The starting design is a nanobody against a bacterial probable Fe(2+)-trafficking protein. All structures and binding effects described here are computed, and none is measured.

Target sequence: MTEQSQDRIVFCQKFQKKLPGLTQPPLPGELGMRIFEHISYQAWQEWRTEQTKIINELKLKVFEKSAQDTLQQHLQKFLFENAKTIFDDKANS

Starting design: EVQLVESGGGLVQAGESLRLSCAASGSSAPINEWGWYRQPPGKQREGVAAISSYGSTWYAESVKGRFAISKANAKNTVYLQMNSLRPEDTAVYYCKVLIEGDFYWGQGTQVTVSS

Modelled complex:
């Protein structure tokens, strides 16, 4: 099934550890490939729960472009806000 | 084990250009981000430029417009094109990579810019 992979391990950027990944990209395009390569099944399932909460709390009409843009902004923050960057470890000190 | 091999440093006159290279080997996982740091004489190491696997770039203000970072994915190599060099760019330049939440450093290559 497309939702689970017990054999595929990714380094999950949300949880910063190796966890079971997805069996296929959950979205089309570069973002879908980024999620497939770097986000665990668990993190993706937590996003789906969070997405429902955001839709309900903000009363989003998901067919509208503004709502879709809002959801994508929340998705990127939710999944990738803990991702490290090359400068995160303060290596300059 | 990840190994980084830097090259391209040297002695140049102010206003000239150099191109640094950093080739990575030994990683079974994709490189998430490449970075260049430098350590001027008697000063702390500072970030210079970075490029993500998606191609997004960042530059320190002191080098913006003069330096350009790029990568060649097929060669697992990052480059730093350094134009309009100034004596204050004199430093040991280090390559750094991020792989699966861990950072790896090169040994450094000396760049000396004479007036």
């Amino acid at each position: 099934m497309t939702e689970q992979s017990q054999d595929r391990i990714v380094f999950c950027q949300k949880f910063q550890k190796k966890l079971p990944g997805l069996t296929q990209p959950p979205l089309p395009g570069e973002l879908g490939m980024r999620i497939f390569e770097h986000i665990s099944y668990q993190a993706w399932q937590e996003w789906r729960t969070e997405q429902t909460k955001i839709i309900n709390e903000l009363k989003l009409k998901v067919f509208e472009k503004s709502a879709q843009d809002t959801l994508q902004q929340h998705l990127q923050k939710f999944l990738f806000e803990n991702a490290k960057t090359i400068f995160d470890d303060k290596a300059n000190s | 084990e990840v190994q980084l091999v830097e090259s391209g440093g040297g002695l140049v006159q102010a206003g000239e250009s150099l191109r640094l290279s950093c080739a990575a080997s030994g990683s079974s996982a994709p490189i998430n981000e490449w970075g260049w740091y430098r350590q001027p004489p008697g000063k702390q190491r500072e970030g210079v430029a970075a490029i993500s696997s998606y191609g997004s770039t960042w530059y320190a203000e002191s080098v913006k417009g003069r330096f350009a970072i790029s990568k060649a994915n097929a060669k697992n190599t990052v480059y730093l094109q350094m134009n309009s060099l100034r004596p204050e760019d004199t430093a040991v330049y280090y390559c750094k990579v991020l792989i699966e939440g861990d950072f790896y450093w090169g040994q450094g290559t000396q760049v000396t810019v004479s007036s």

Numbering is sequential along each chain, not by antibody convention. The binder sits mainly on the target's K84–F87 loop. Binder E33, Y37 and K96 hydrogen-bond to the backbone of target I86, while binder A50, W58, L98 and F103 rest against the loop. At the edges, binder Y54 meets the target's helical R34, and binder E100 forms a salt bridge with its strand residue K18. Each design is compared with the parent sequence, the best so far.

## Design 1: N32→S + W34→M

In CDR1, N32 grazes target Q13 and H38, and W34 grazes target I86. With both replacements in place, the target is predicted to be engaged better than by the starting design, and this becomes the parent sequence. Both contacts stay faint, but binder A50 now reaches target I86 and binder S53 hydrogen-bonds to target H38. Smaller side chains may let the binder settle closer.

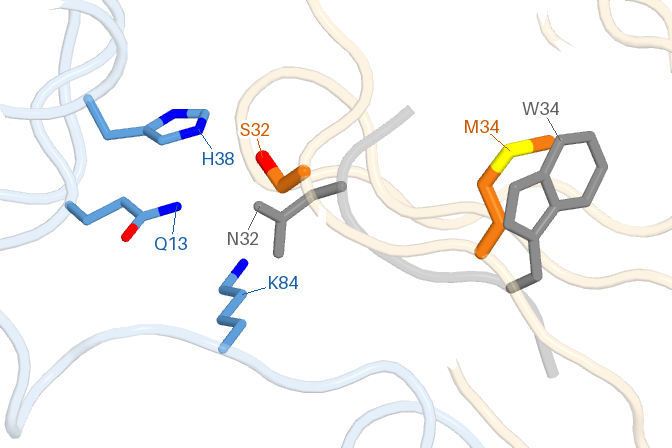
N32→S + W34→M near target Q13, H38 and K84, with old side chains gray, new ones orange and target residues blue. Only one of the repeated predictions is pictured each time, with dashes for its possible hydrogen bonds; the text goes by what most predictions agree on, which may be fewer bonds.

## Design 2: A50→G + F103→H

A50 in CDR2 touches target I86 and F87, and F103 in CDR3 touches target T85 and I86. The predicted binding verdict is strongly unfavorable. No reliable pose emerges. Both replacements remove nonpolar surface facing the loop, so either could be responsible.

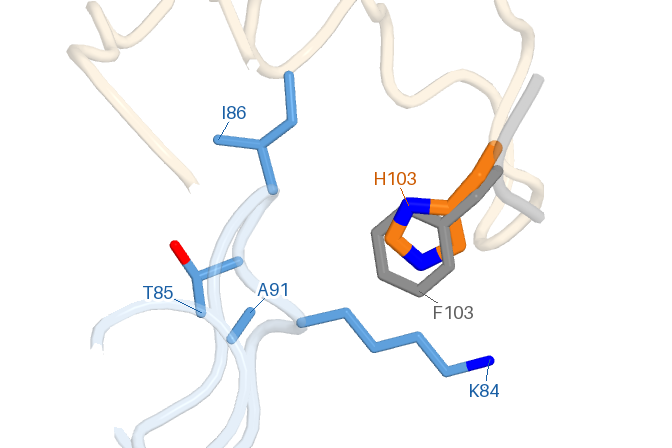
F103→H beside target K84, T85, I86 and A91.

## Design 3: E33→G

E33 in CDR1 lies against the target loop, hydrogen-bonding to T85 and the I86 backbone. Once glycine is in the sequence, affinity is expected to be much lower. The binder's placement becomes uncertain, probably because glycine has no side chain to supply those bonds.

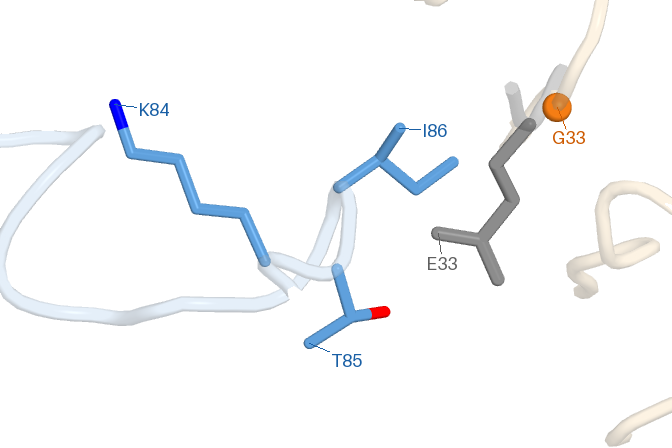
E33→G laid onto the parent's pose, with target K84, T85 and I86.

## Design 4: L98→E

L98 in CDR3 leans on target K84. With glutamate in place, predicted engagement is far worse than the parent's. No dependable pose is found. Although glutamate could pair with lysine, this position seems to need nonpolar contact, perhaps with the lysine's hydrocarbon stem.

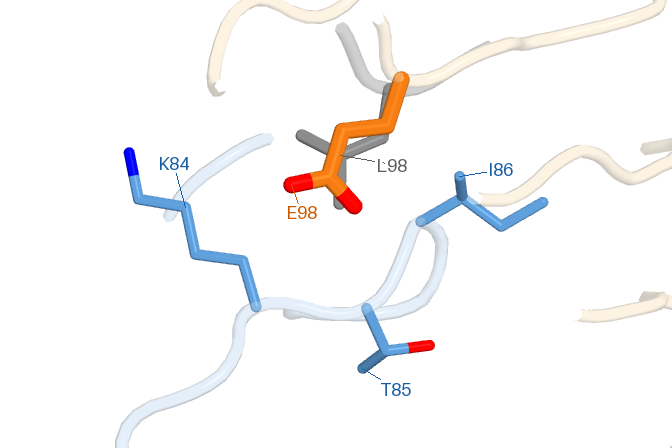
L98→E laid onto the parent's pose, with target K84, T85 and I86.

## Design 5: P30→I + L98→I

P30 in CDR1 has no steady target contact, and L98 touches target K84. The computed verdict is favorable, and the pair is carried forward. I30 reaches target E37 and I98 spans target K84, T85 and I86, though binder F103 loses target T85. Added nonpolar contact may explain the gain, but neither replacement is isolated.

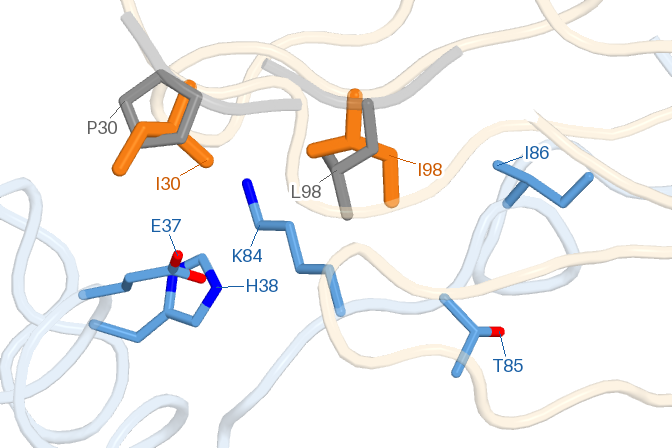
P30→I + L98→I with target E37, H38, K84, T85 and I86.

## Design 6: I30→P + S32→T

I30 touches target E37, while S32 only brushes target Q13 and H38. Once both replacements are in, predicted affinity is much lower. P30 meets target H38 instead, and T32 hydrogen-bonds to target Q13. That bond apparently cannot offset losing isoleucine, or the extra methyl at 32 is itself unwelcome.

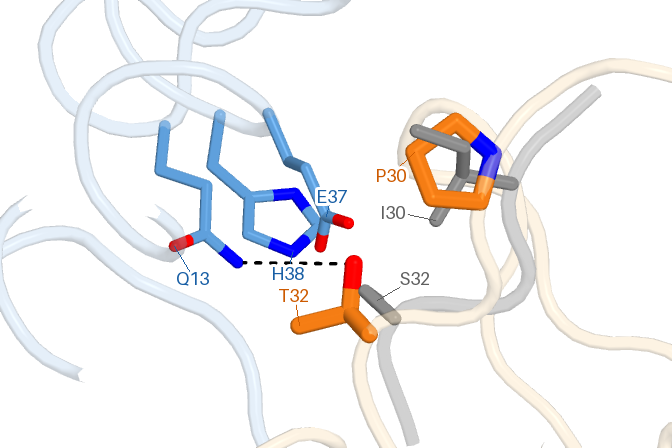
I30→P + S32→T with target Q13, E37 and H38.

## Design 7: F103→W

F103 rests on target I86. With tryptophan in place, the target is predicted to be engaged far worse than by the parent. W103 touches target K84 and hydrogen-bonds to the T85 backbone. Binder Y37 gains packing against target I86, but binder E100 loses its packing against target K18. The larger ring may displace CDR3.

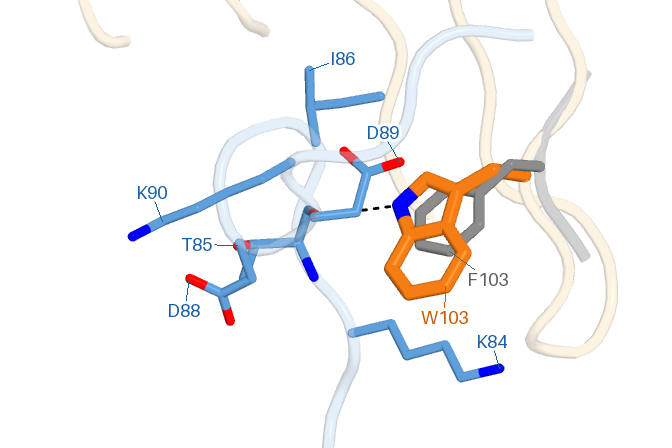
F103→W with target K84, T85, I86, D88, D89 and K90.

## Design 8: Y54→H

Y54 in CDR2 lies against target R34 and hydrogen-bonds to it. The predicted verdict on histidine is favorable, and it joins the parent sequence. H54 keeps both interactions, so the contacts do not explain the gain. A smaller polar ring may simply fit the helix better.

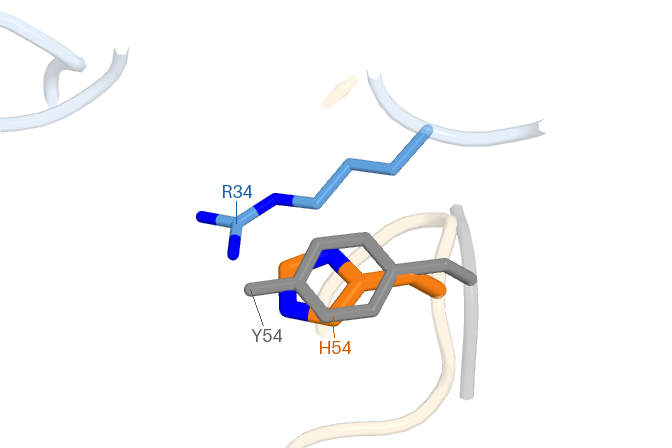
Y54→H beside target R34.

## Design 9: A29→M

A29 in CDR1 makes no lasting target contact. Once methionine is in, affinity is expected to be lower. M29 makes none either, but neighboring I30 moves from target E37 to target I9, V10 and K18, and binder F103 loses target I86. The cost seems indirect, perhaps arising from that lost loop contact.

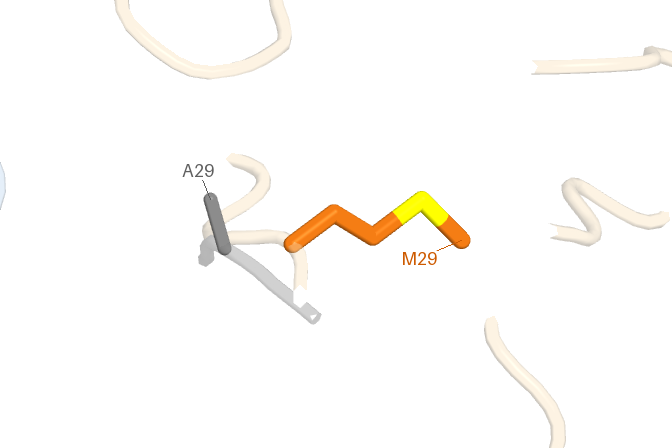
A29→M with the parent laid onto the new pose and no target residue close enough to draw.

## Design 10: G101→S

G101 in CDR3 hydrogen-bonds through its backbone to target K84. With serine in place, modelled engagement is far worse than the parent's. S101 keeps the bond and adds contact with target F11, so the contacts do not account for the drop. The loop may need a backbone shape that glycine adopts most easily.

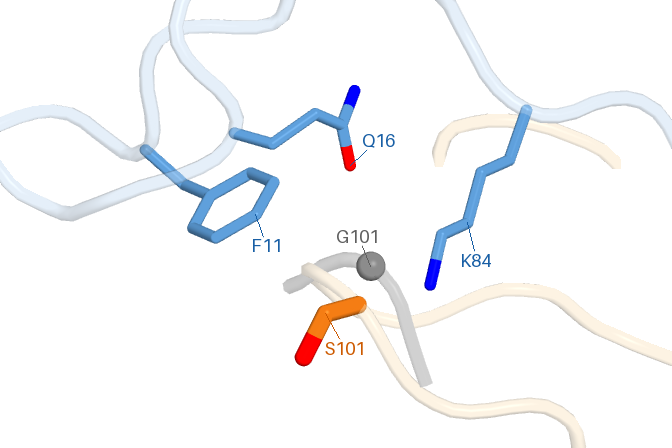
G101→S with target F11, Q16 and K84.

## Design 11: I30→T + M34→Y

I30 lies against target E37 and H38, and M34 grazes target I86. The computed verdict is unfavorable. T30 only skims target H38 and Y34 stays marginal, though binder F103 gains target D89. Lost packing at 30 is plausible as the cause, but the tyrosine may contribute.

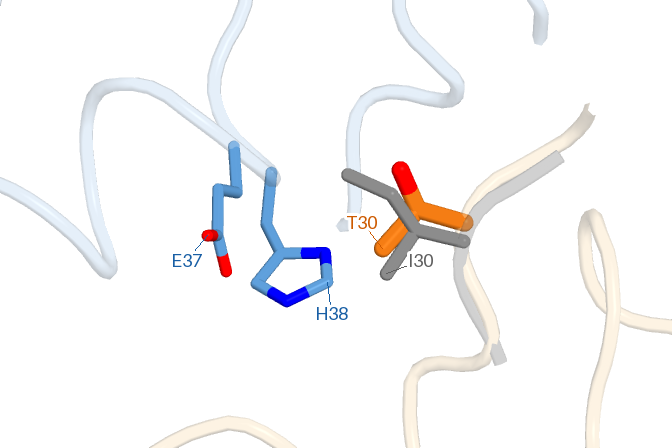
I30→T beside target E37 and H38.

## Design 12: A50→E + G101→S

A50 touches target I86 and F87, and the G101 backbone bonds to target K84. Once both are replaced, predicted affinity is much lower. The complex has no trustworthy pose. A charge probably suits those nonpolar residues poorly, but G101→S is already very costly alone, so the glutamate's share is unknown.

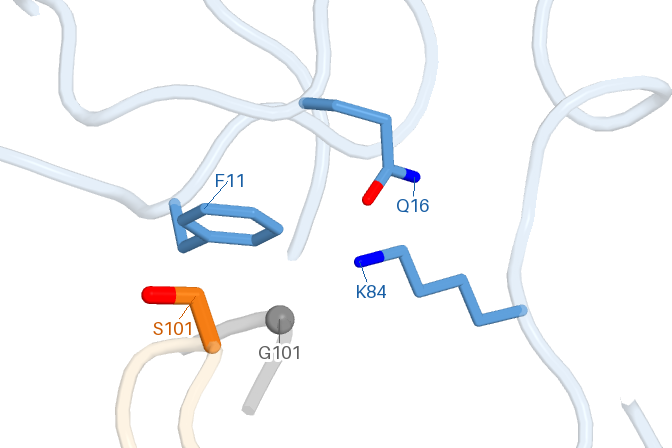
G101→S laid onto the parent's pose, with target F11, Q16 and K84.

## Design 13: G35→A + H54→L

G35 in CDR1 brushes target I86, and H54 touches and hydrogen-bonds to target R34. With both replacements in place, the target is predicted to be engaged far worse. A35 presses on target I86, while L54 moves to target Q76 and F80. Binder Y37 and S53 lose their hydrogen bonds, A50 loses target I86, and binder K71 approaches the like-charged target R34. Crowding at 35 or lost polarity at 54 could drive this shift.

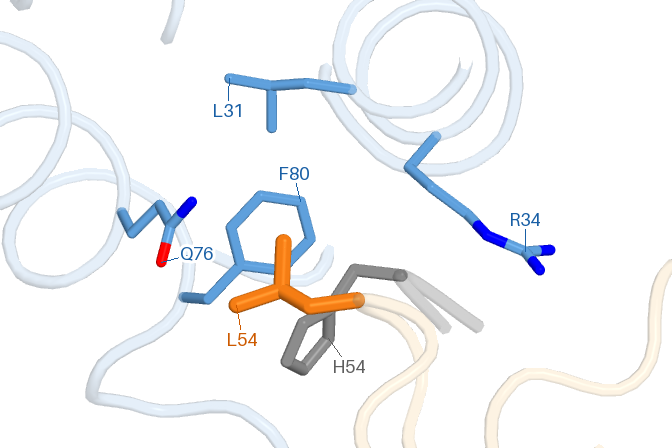
H54→L with the parent laid onto the new pose, showing target L31, R34, Q76 and F80.

## Design 14: A29→M + I98→L

A29 has no steady contact, and I98 spans target K84, T85 and I86. The predicted verdict is favorable, and this becomes the parent sequence. M29 stays off the target, L98 touches only target K84, and binder I30 trades target E37 for target I9, V10 and F11. Only position 98 differs from design 9, so leucine is preferred alongside M29, perhaps because it accommodates the shifted CDR1 contacts better.

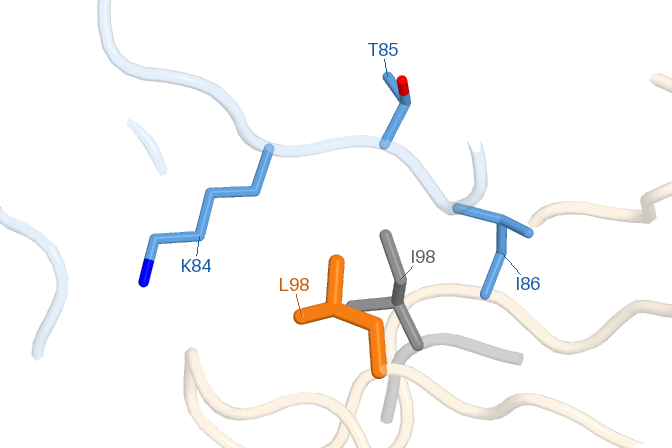
I98→L with target K84, T85 and I86.

## Design 15: Y59→Q + I99→G

Neither Y59 in CDR2 nor I99 in CDR3 steadily touches the target. Once both are replaced, expected affinity is about unchanged, and the parent is kept. The new residues also stay clear, which probably explains the tolerance, although binder E33 gains a hydrogen bond to target T85.

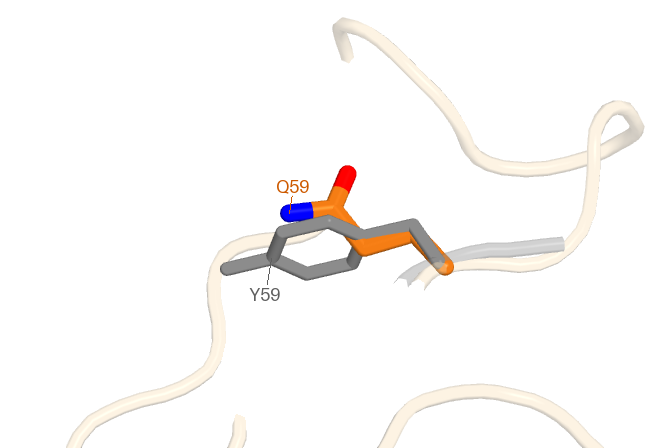
Y59→Q, with no target residue close enough to draw.

## Design 16: S53→D + K96→Y

S53 in CDR2 hydrogen-bonds to target H38, and K96 in CDR3 touches target I86 and bonds to its backbone. With both replacements in place, predicted engagement is far worse than the parent's. No credible pose remains. Both hydrogen bonds are at risk, and a bulky ring at 96 may crowd the target loop.

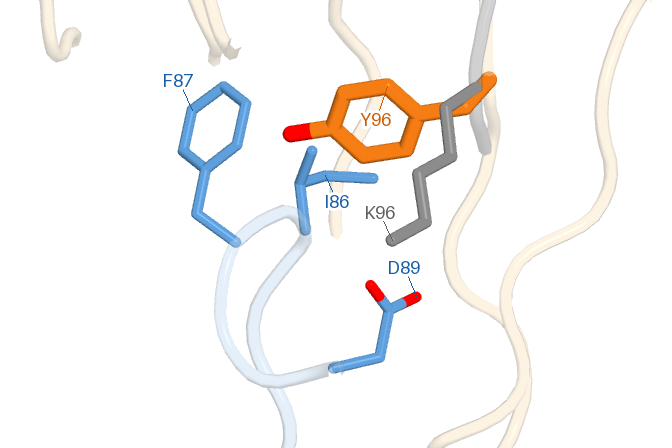
K96→Y laid onto the parent's pose, with target I86, F87 and D89.

## Final design and target preferences

Design 14 is the best overall, with a confidently modelled interface and far better predicted binding than the start. It carries A29→M + P30→I + N32→S + W34→M + Y54→H.

Final sequence: EVQLVESGGGLVQAGESLRLSCAASGSSMIISEMGWYRQPPGKQREGVAAISSHGSTWYAESVKGRFAISKANAKNTVYLQMNSLRPEDTAVYYCKVLIEGDFYWGQGTQVTVSS

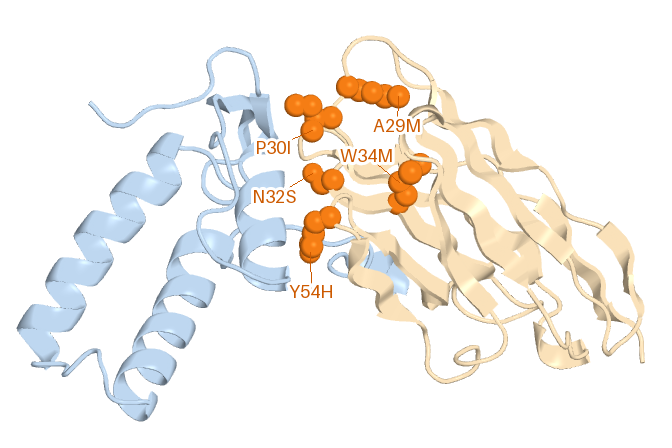
The final complex, with the target pale blue, the binder pale orange and changed side chains as orange spheres.

The predictions favor a binder that holds the target's K84–F87 loop, with E33, Y37 and K96 hydrogen-bonding to the I86 backbone. Around these they favor closely fitted nonpolar side chains (A50, W58, L98 and F103) and glycine at 101.

On the target's strands, the favored partners are nonpolar I30 against I9, V10 and F11, and acidic E100 against K18. On the helical side, they are compact polar residues: in the final model, binder H54 hydrogen-bonds to target E30 and H38, supported by binder S53 and S56.

The predictions argue against glycine at binder position 33, glutamate at 98, serine at 101, tryptophan at 103, and methionine at 29 alongside isoleucine at 98. Unfavorable replacements at 30, 32, 34, 35, 50, 53, 54 and 96 appear only in pairs, so those warnings are less certain.